The target was an arylsulfate sulfotransferase-like protein from Alphaproteobacteria, possibly a single domain of it. Its binding site was mostly helical, with nonpolar side chains lying among glutamates and arginines. The binder was a nanobody of 117 residues. All structures and binding effects described here were predicted, and none was measured.

Target sequence: MSLVKRSLTLKGHRTSLALEPEFWQVLDETARSRKASLASVVDAIDGERPPEQALSSAVRVWVIRTLRRAART

Starting nanobody: QVQLQESGGGLVQAGGSLRLSCAASGSTSGIPLMGWYRQAPGKQRELVAVILSTVTAYADSVKGRFTISRDNAKNTVYLQMDSLRPEDTAVYYCNAISLLKGIQSYWGQGTQVTVSS

The predicted pose of the binder on its target:
């Protein structure tokens, strides 16, 4: 199991996020399809998460939910 | 171009177990998510379990009874179904999400699971 760490600036703060490569692939594809930066995609997820949920957990849940919606179409 | 072949379905008594397998073939690089869905007569297809890398998610109705696992070397996903109930009766479909050309969804033809009381 290898995690890939990337640094992002979210609302003026540098944040380090480590995810499995497959999760980064989905986030990168999302950014590309929305013509948005990776940081803006992650920032939107960060803004929607409950305060008690870690960002990495929120991102993983978001990615899985997004792919599940794609499965329905 | 991904082909999915399910196996392991059948008839089983309530309380019993089955193990489903789904082998992916074709252009299998770039398949981050695999999973199982099911559809009972007159109902919508619903999630059972998904796995992305080592991260899993389950429908509430199957938590603690079903286990999803994946063998990436074989491009195969498994569903171990324990403590089966009549309400688990459905056609079970394997699903794979590919990222090779955007986000694309592939489905198997389905395997029937019938749980008798």
């Amino acid at each position: 199991m290898s995690l890939v760490k990337r640094s992002l600036t979210l609302k003026g703060h540098r944040t380090s996020l480590a995810l499995e490569p497959e999760f980064w692939q989905v986030l990168d594809e999302t950014a590309r399809s929305r013509k948005a930066s990776l940081a803006s995609v992650v920032d939107a997820i960060d803004g929607e998460r409950p305060p008690e949920q870690a960002l990495s957990s929120a991102v993983r849940v978001w990615v899985i939910r997004t792919l599940r919606r794609a499965a329905r179409t | 171009q991904v082909q999915l072949q399910e196996s392991g379905g059948g008839l089983v008594q309530a309380g019993g177990s089955l193990r489903l397998s789904c082998a992916a073939s074709g252009s299998t690089s770039g398949i981050p998510l695999m999973g199982w869905y099911r559809q009972a007569p007159g109902k919508q297809r619903e999630l059972v379990a998904v796995i992305l890398s080592t991260v899993t998610a389950y429908a509430d109705s199957v938590k603690g009874r079903f286990t999803i696992s994946r063998d990436n070397a074989k491009n195969t996903v498994y569903l171990q179904m324990d403590s089966l109930r009549p309400e688990d009766t459905a056609v079970y479909y394997c699903n794979a999400i590919s990222l090779l050309k955007g986000i694309q969804s592939y489905w198997g033809q389905g395997t029937q699971v019938t749980v008798s009381s």

Numbering ran sequentially along each chain, following no antibody scheme. At the outset, the binder's CDR1 touched target Glu22 and Leu67, CDR2 lay around target Phe23, and CDR3 reached target Gln25, Val26, Leu67 and Ala71. Framework residues met target Arg68 and Ala71. Each mutant carried one or more swaps in the binder and was compared with the baseline, the best design up to that point.

For the I97V mutant, predicted affinity held steady, and the baseline stayed. In CDR3, Ile97 had rested against target Leu67 and Ala71. Valine, one carbon smaller, kept only Ala71, apparently at little cost.

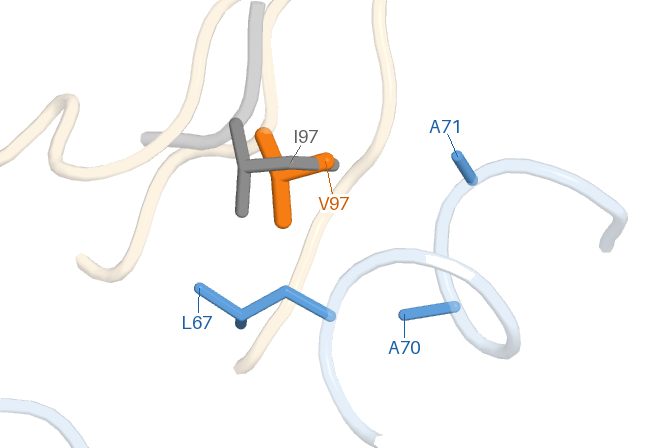
I97V beside target Leu67, Ala70 and Ala71, with the old side chain in gray, the new in orange and target residues in blue. These views use one predicted model apiece and draw its polar contacts as dashes; a bond that most other predictions lack is treated as absent in the text.

The verdict on I97Y was likely much worse binding. The mutant could not be placed reliably on the target, so its contacts were unknown. An aromatic ring may have been too bulky for the space beside target Leu67 and Ala71.

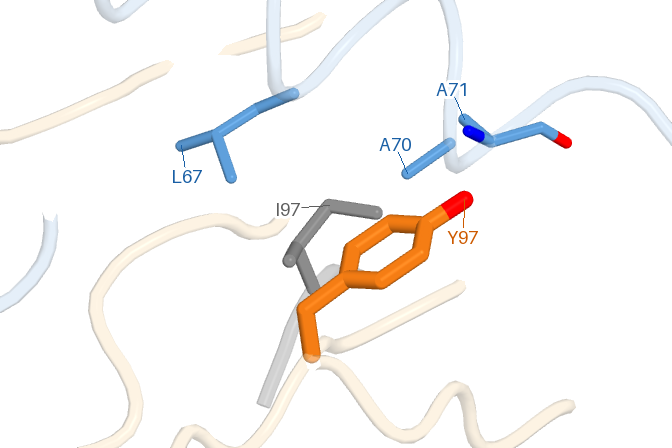
I97Y with target Leu67, Ala70 and Ala71.

Carrying I97M, the binder was predicted to bind worse than the baseline. Again no dependable model of the complex emerged. Methionine is nonpolar but long and flexible, so the series suggested a preference for compact, branched side chains, and Ile97 remained.

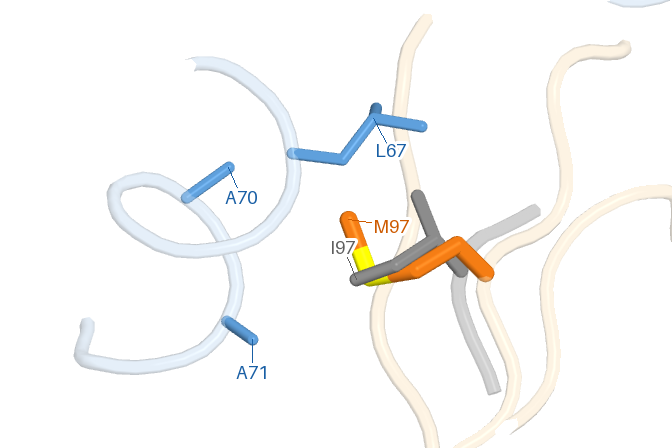
I97M with target Leu67, Ala70 and Ala71.

Modelled binding by the T54E mutant resembled that of the baseline, and the swap was left behind. Threonine and glutamate at this CDR2 position both lay against target Met1, and the added charge found no partner.

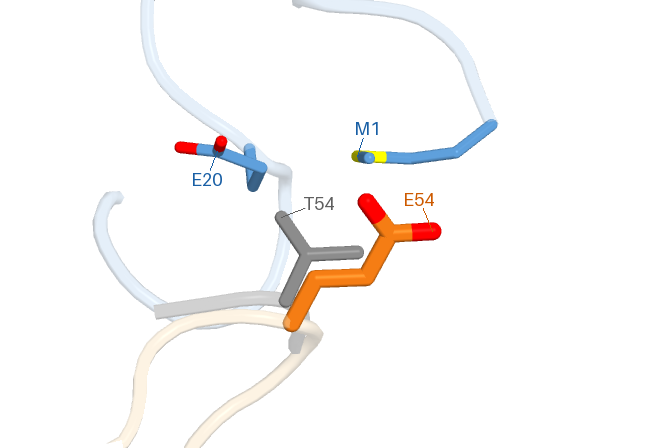
T54E near target Met1 and Glu20.

The computation for L52Y gave weaker binding. Leu52 of CDR2 had nestled among target Glu22, Phe23 and Ile64, whereas the tyrosine mutant had no well-defined placement. The larger ring perhaps crowded this patch, and leucine was retained.

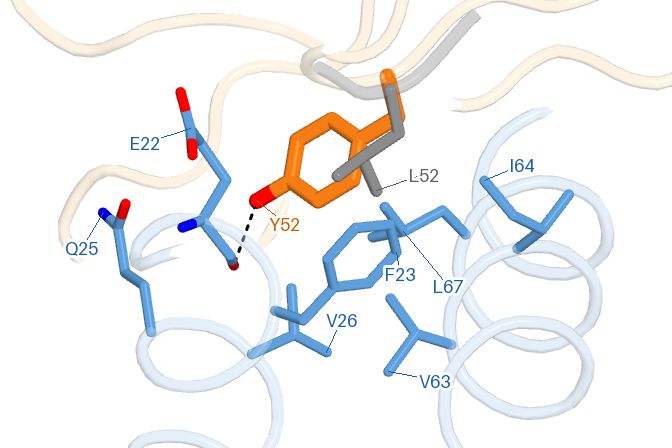
L52Y amid target residues including Glu22, Phe23, Ile64 and Leu67.

With V55Y, predicted affinity improved, and this mutant became the baseline. Val55 of CDR2 had touched only target Phe23. Tyrosine kept that contact, extended along target Glu20 and Arg60, and hydrogen-bonded to both. A ring tipped with a hydroxyl plausibly suited a nonpolar surface edged by charges. Elsewhere, binder Pro32 shifted from target Glu22 to Val26 and Leu67, and binder Leu52 left target Ile64.

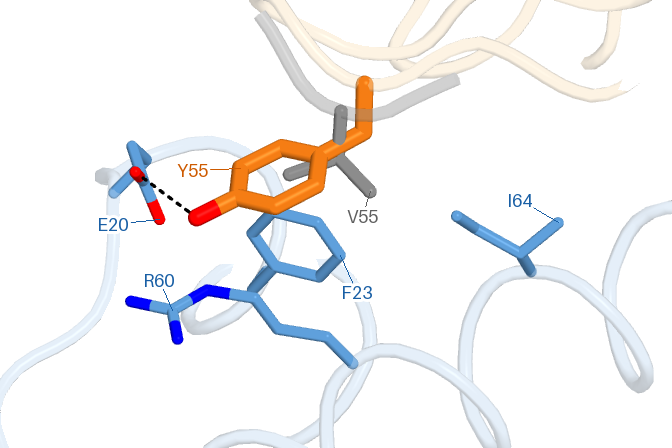
V55Y with target Glu20, Phe23, Arg60 and Ile64.

Y55K, in short, likely bound far worse. Lysine still met target Phe23 but gave up the packing and hydrogen bonds with Glu20 and Arg60. Binder Pro32, Ile97 and Ile103 also lost target Leu67, so the damage seemed to spread beyond CDR2.

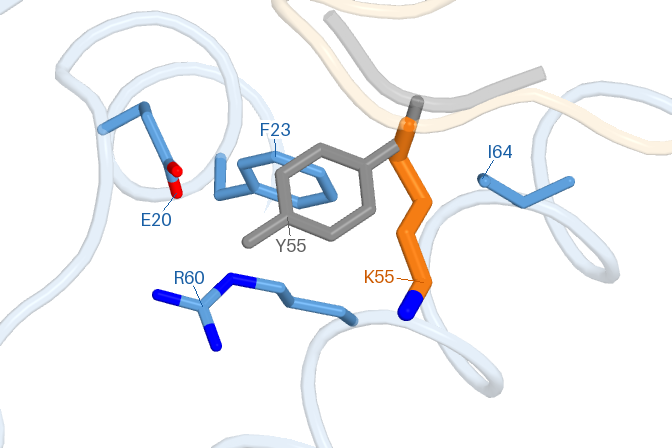
Y55K with target Glu20, Phe23, Arg60 and Ile64.

Bearing L99Y, the binder was expected to bind much worse than the baseline. In CDR3, Leu99 had covered target Gln25, Val26 and Glu29. Tyrosine exchanged Gln25 for Leu67 and hydrogen-bonded to target Thr30. However, binder Tyr55 lost target Glu20, and binder Pro32 lost target Leu67. These losses may have outweighed the gains, which included a hydrogen bond from binder Ser53 to target Glu22.

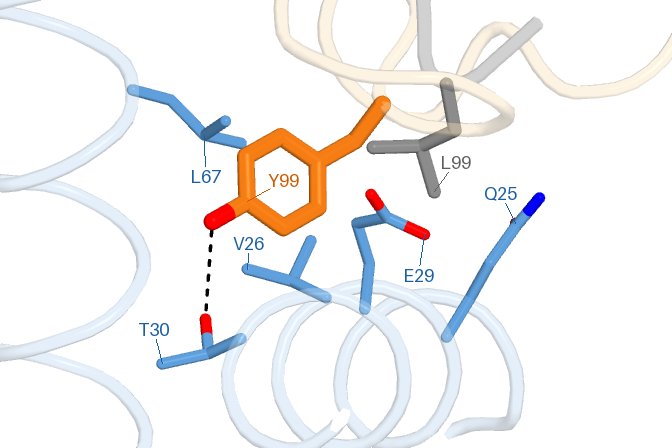
L99Y with target Gln25, Val26, Glu29, Thr30 and Leu67.

Predicted binding by the Y55R mutant trailed that of the baseline. Like tyrosine, arginine lay against target Glu20, Phe23 and Arg60, and it formed a salt bridge with Glu20. Its charge also came close to target Arg60, where repulsion in place of a hydrogen bond probably offset that benefit.

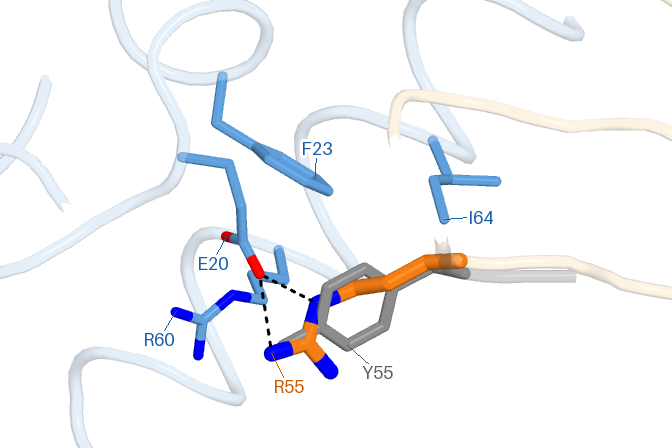
Y55R with target Glu20, Phe23, Arg60 and Ile64.

Computed together, S53H and S105Q gave far weaker binding. In CDR2, Ser53 had touched target Glu20, and histidine added Met1 and a hydrogen bond to Glu22. In CDR3, glutamine kept serine's contact with target Ala71 and hydrogen-bonded to its backbone. Meanwhile binder Pro32 lost target Val26 and Leu67, and binder Ile97 lost target Ala70. Polar contacts may have been poor compensation for nonpolar ones, though neither swap could be blamed alone.

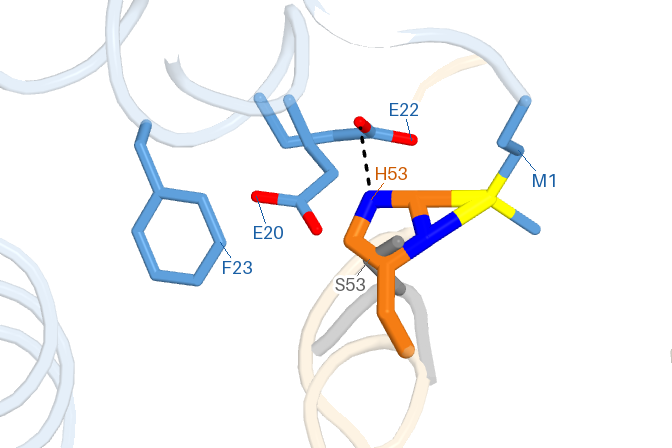
S53H with target Met1, Glu20, Glu22 and Phe23.

For the I103V mutant, predicted affinity declined sharply. Ile103 of CDR3 had reached target Leu67, but valine only grazed Ala70. Binder Pro32 also lost target Val26 and Leu67, and binder Tyr55 lost its hydrogen bond to target Glu20. The longer side chain may have helped seat the whole nanobody.

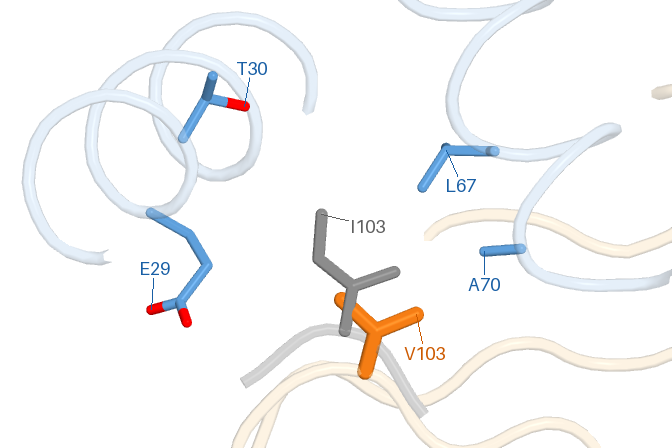
I103V with target Glu29, Thr30, Leu67 and Ala70.

The forecast for Y55N was worse binding. Asparagine retained only target Phe23. Although its amide can form hydrogen bonds, it was presumably too short to span target Glu20 and Arg60 as tyrosine had. The baseline still carried V55Y alone.

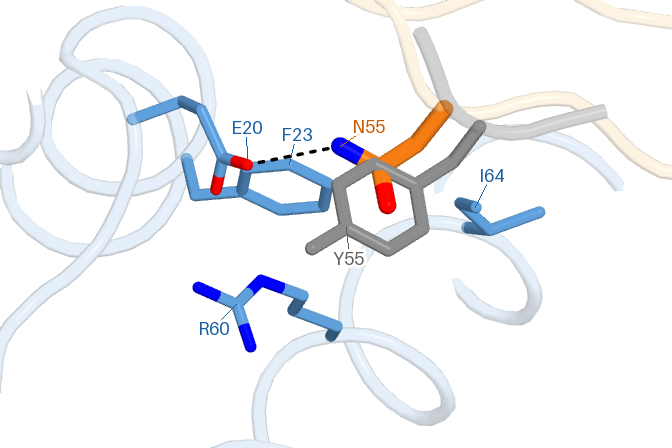
Y55N with target Glu20, Phe23, Arg60 and Ile64.

Carrying A57E, the binder was predicted to bind better than the baseline, and the swap was kept. Ala57 of CDR2 had made no lasting contact. Glutamate lay against target Ile64 and formed salt bridges with Arg65 and Arg68, so the gain probably came from matching a basic patch with an acid. Binder Leu33 also reached target Arg68, and binder Leu52 regained target Ile64.

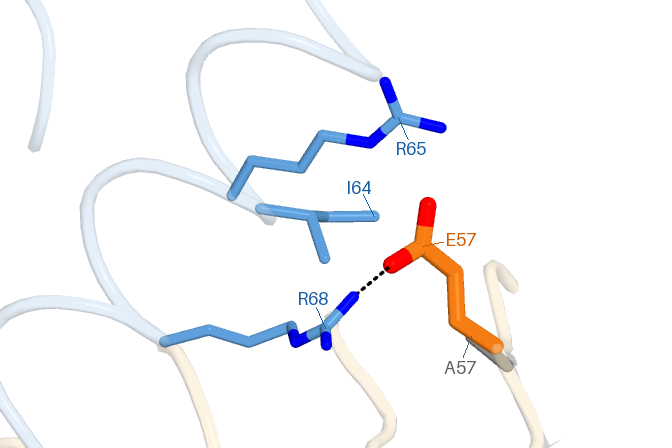
A57E with target Ile64, Arg65 and Arg68.

Modelled binding by the G102R mutant fell short of the new baseline. Gly102 of CDR3 had just brushed target Glu29 and Arg32, and arginine found no stable partner. Binder Pro32 slipped from target Val26 and Leu67, although binder Tyr37 gained a hydrogen bond to target Arg68. The loop may have needed glycine's flexibility, but the contacts did not establish a cause.

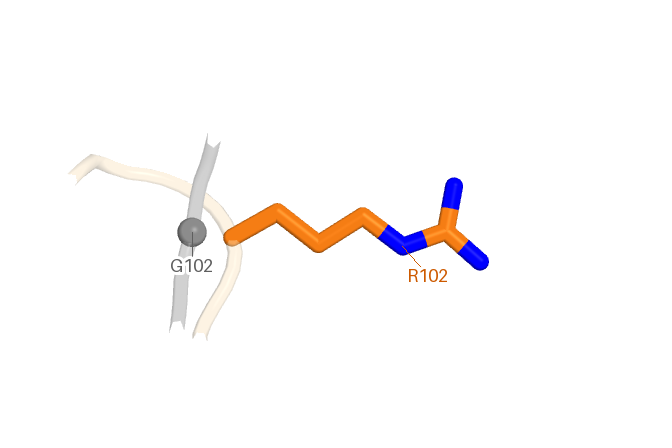
G102R, with the old binder laid onto the new pose and no target residue near enough to draw.

The computation for S105F gave far weaker binding. Ser105 of CDR3 had skimmed target Ala70 and Ala71, and the phenylalanine mutant yielded no trustworthy arrangement of the complex. There may have been too little room for a ring against this helix.

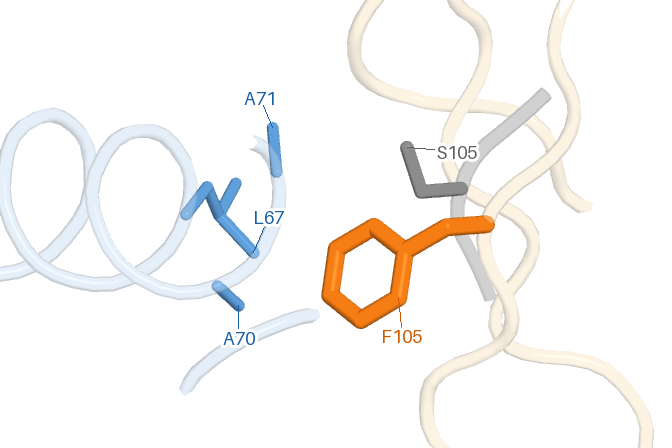
S105F with target Leu67, Ala70 and Ala71.

With P32L, predicted affinity rose, and the swap joined the baseline. In CDR1, Pro32 had rested on target Val26 and Leu67, while leucine touched Glu22 and Leu67. Proline had tended to alternate between Glu22 and Leu67 in earlier models, so leucine may have helped by spanning them more readily. Contact with target Glu29 passed from binder Ile103 to Leu99.

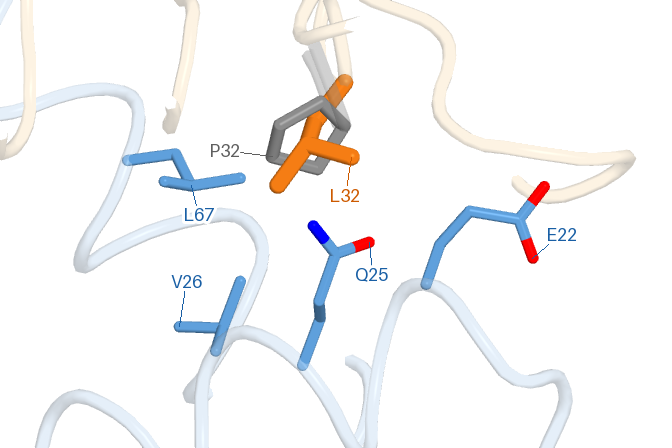
P32L with target Glu22, Gln25, Val26 and Leu67.

The verdict on L52V with I103L was likely better binding, and both were carried forward. Binder Val52 kept target Phe23 and Ile64 but exchanged Glu22 for Leu67. Binder Leu103 kept target Leu67 and added Ala70. The pair seemed to fit the nonpolar surface better, even though binder Leu33 lost target Arg68 and binder Leu99 lost target Val26. Their separate contributions were unknown.

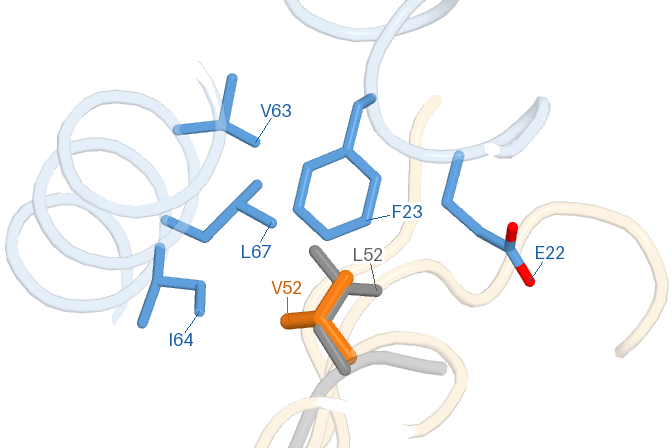
L52V with target Glu22, Phe23, Val63, Ile64 and Leu67.

Bearing S53A, the binder was expected to bind like the baseline, which stayed unchanged. Alanine touched target Glu20 as serine had, suggesting that the hydroxyl contributed little.

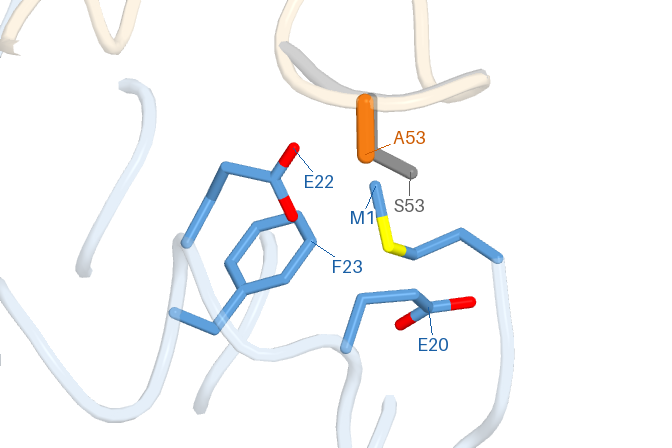
S53A with target Met1, Glu20, Glu22 and Phe23.

Predicted binding by the S105A mutant was close to that of the baseline, and serine was retained. Both small residues made only glancing contact with target Ala70 and Ala71, consistent with size mattering more than polarity here.

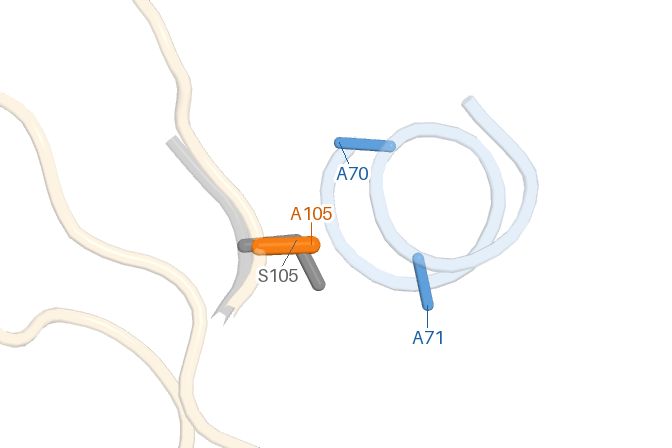
S105A with target Ala70 and Ala71.

The best design overall combined P32L, L52V, V55Y, A57E and I103L. It was predicted to bind far better than the starting nanobody, and its interface was modelled with confidence.

Final nanobody: QVQLQESGGGLVQAGGSLRLSCAASGSTSGILLMGWYRQAPGKQRELVAVIVSTYTEYADSVKGRFTISRDNAKNTVYLQMDSLRPEDTAVYYCNAISLLKGLQSYWGQGTQVTVSS

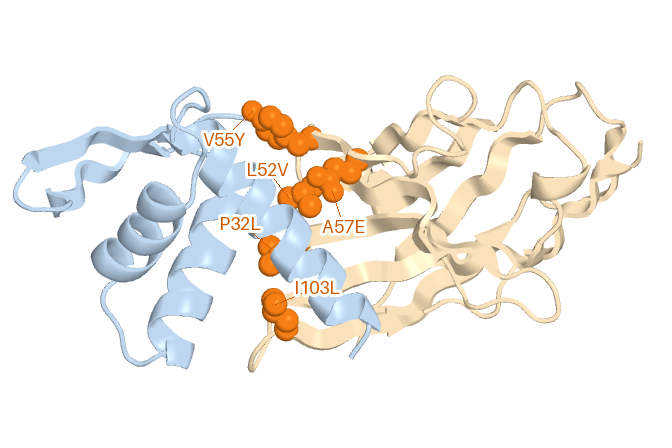
The whole final complex, with the target in pale blue, the binder in pale orange and side chains that differ from the start as orange spheres.

The predictions favored a binder that covered target Phe23, Ile64, Leu67, Ala70 and Ala71 with well-fitted aliphatic side chains. Target Leu67 was the hub, surrounded by binder Leu32, Leu33, Val52, Ile97 and Leu103, while binder Leu99 lay alongside on target Gln25 and Glu29. At the charged margins, the models preferred tyrosine at binder position 55, hydrogen-bonding to target Glu20 and Arg60, and glutamate at position 57, pairing with target Arg65 and Arg68. Serine or alanine sufficed at binder positions 53 and 105.

The changes to avoid in the binder, by the same predictions, were aromatic rings at positions 52, 97, 99 and 105, methionine at 97, arginine in place of Gly102, shortening to valine at 103, and the joint enlargement of 53 and 105. Lysine, arginine and asparagine were all poor substitutes for Tyr55. Added hydrogen bonds brought no predicted advantage when packing on target Leu67 was disturbed along with them.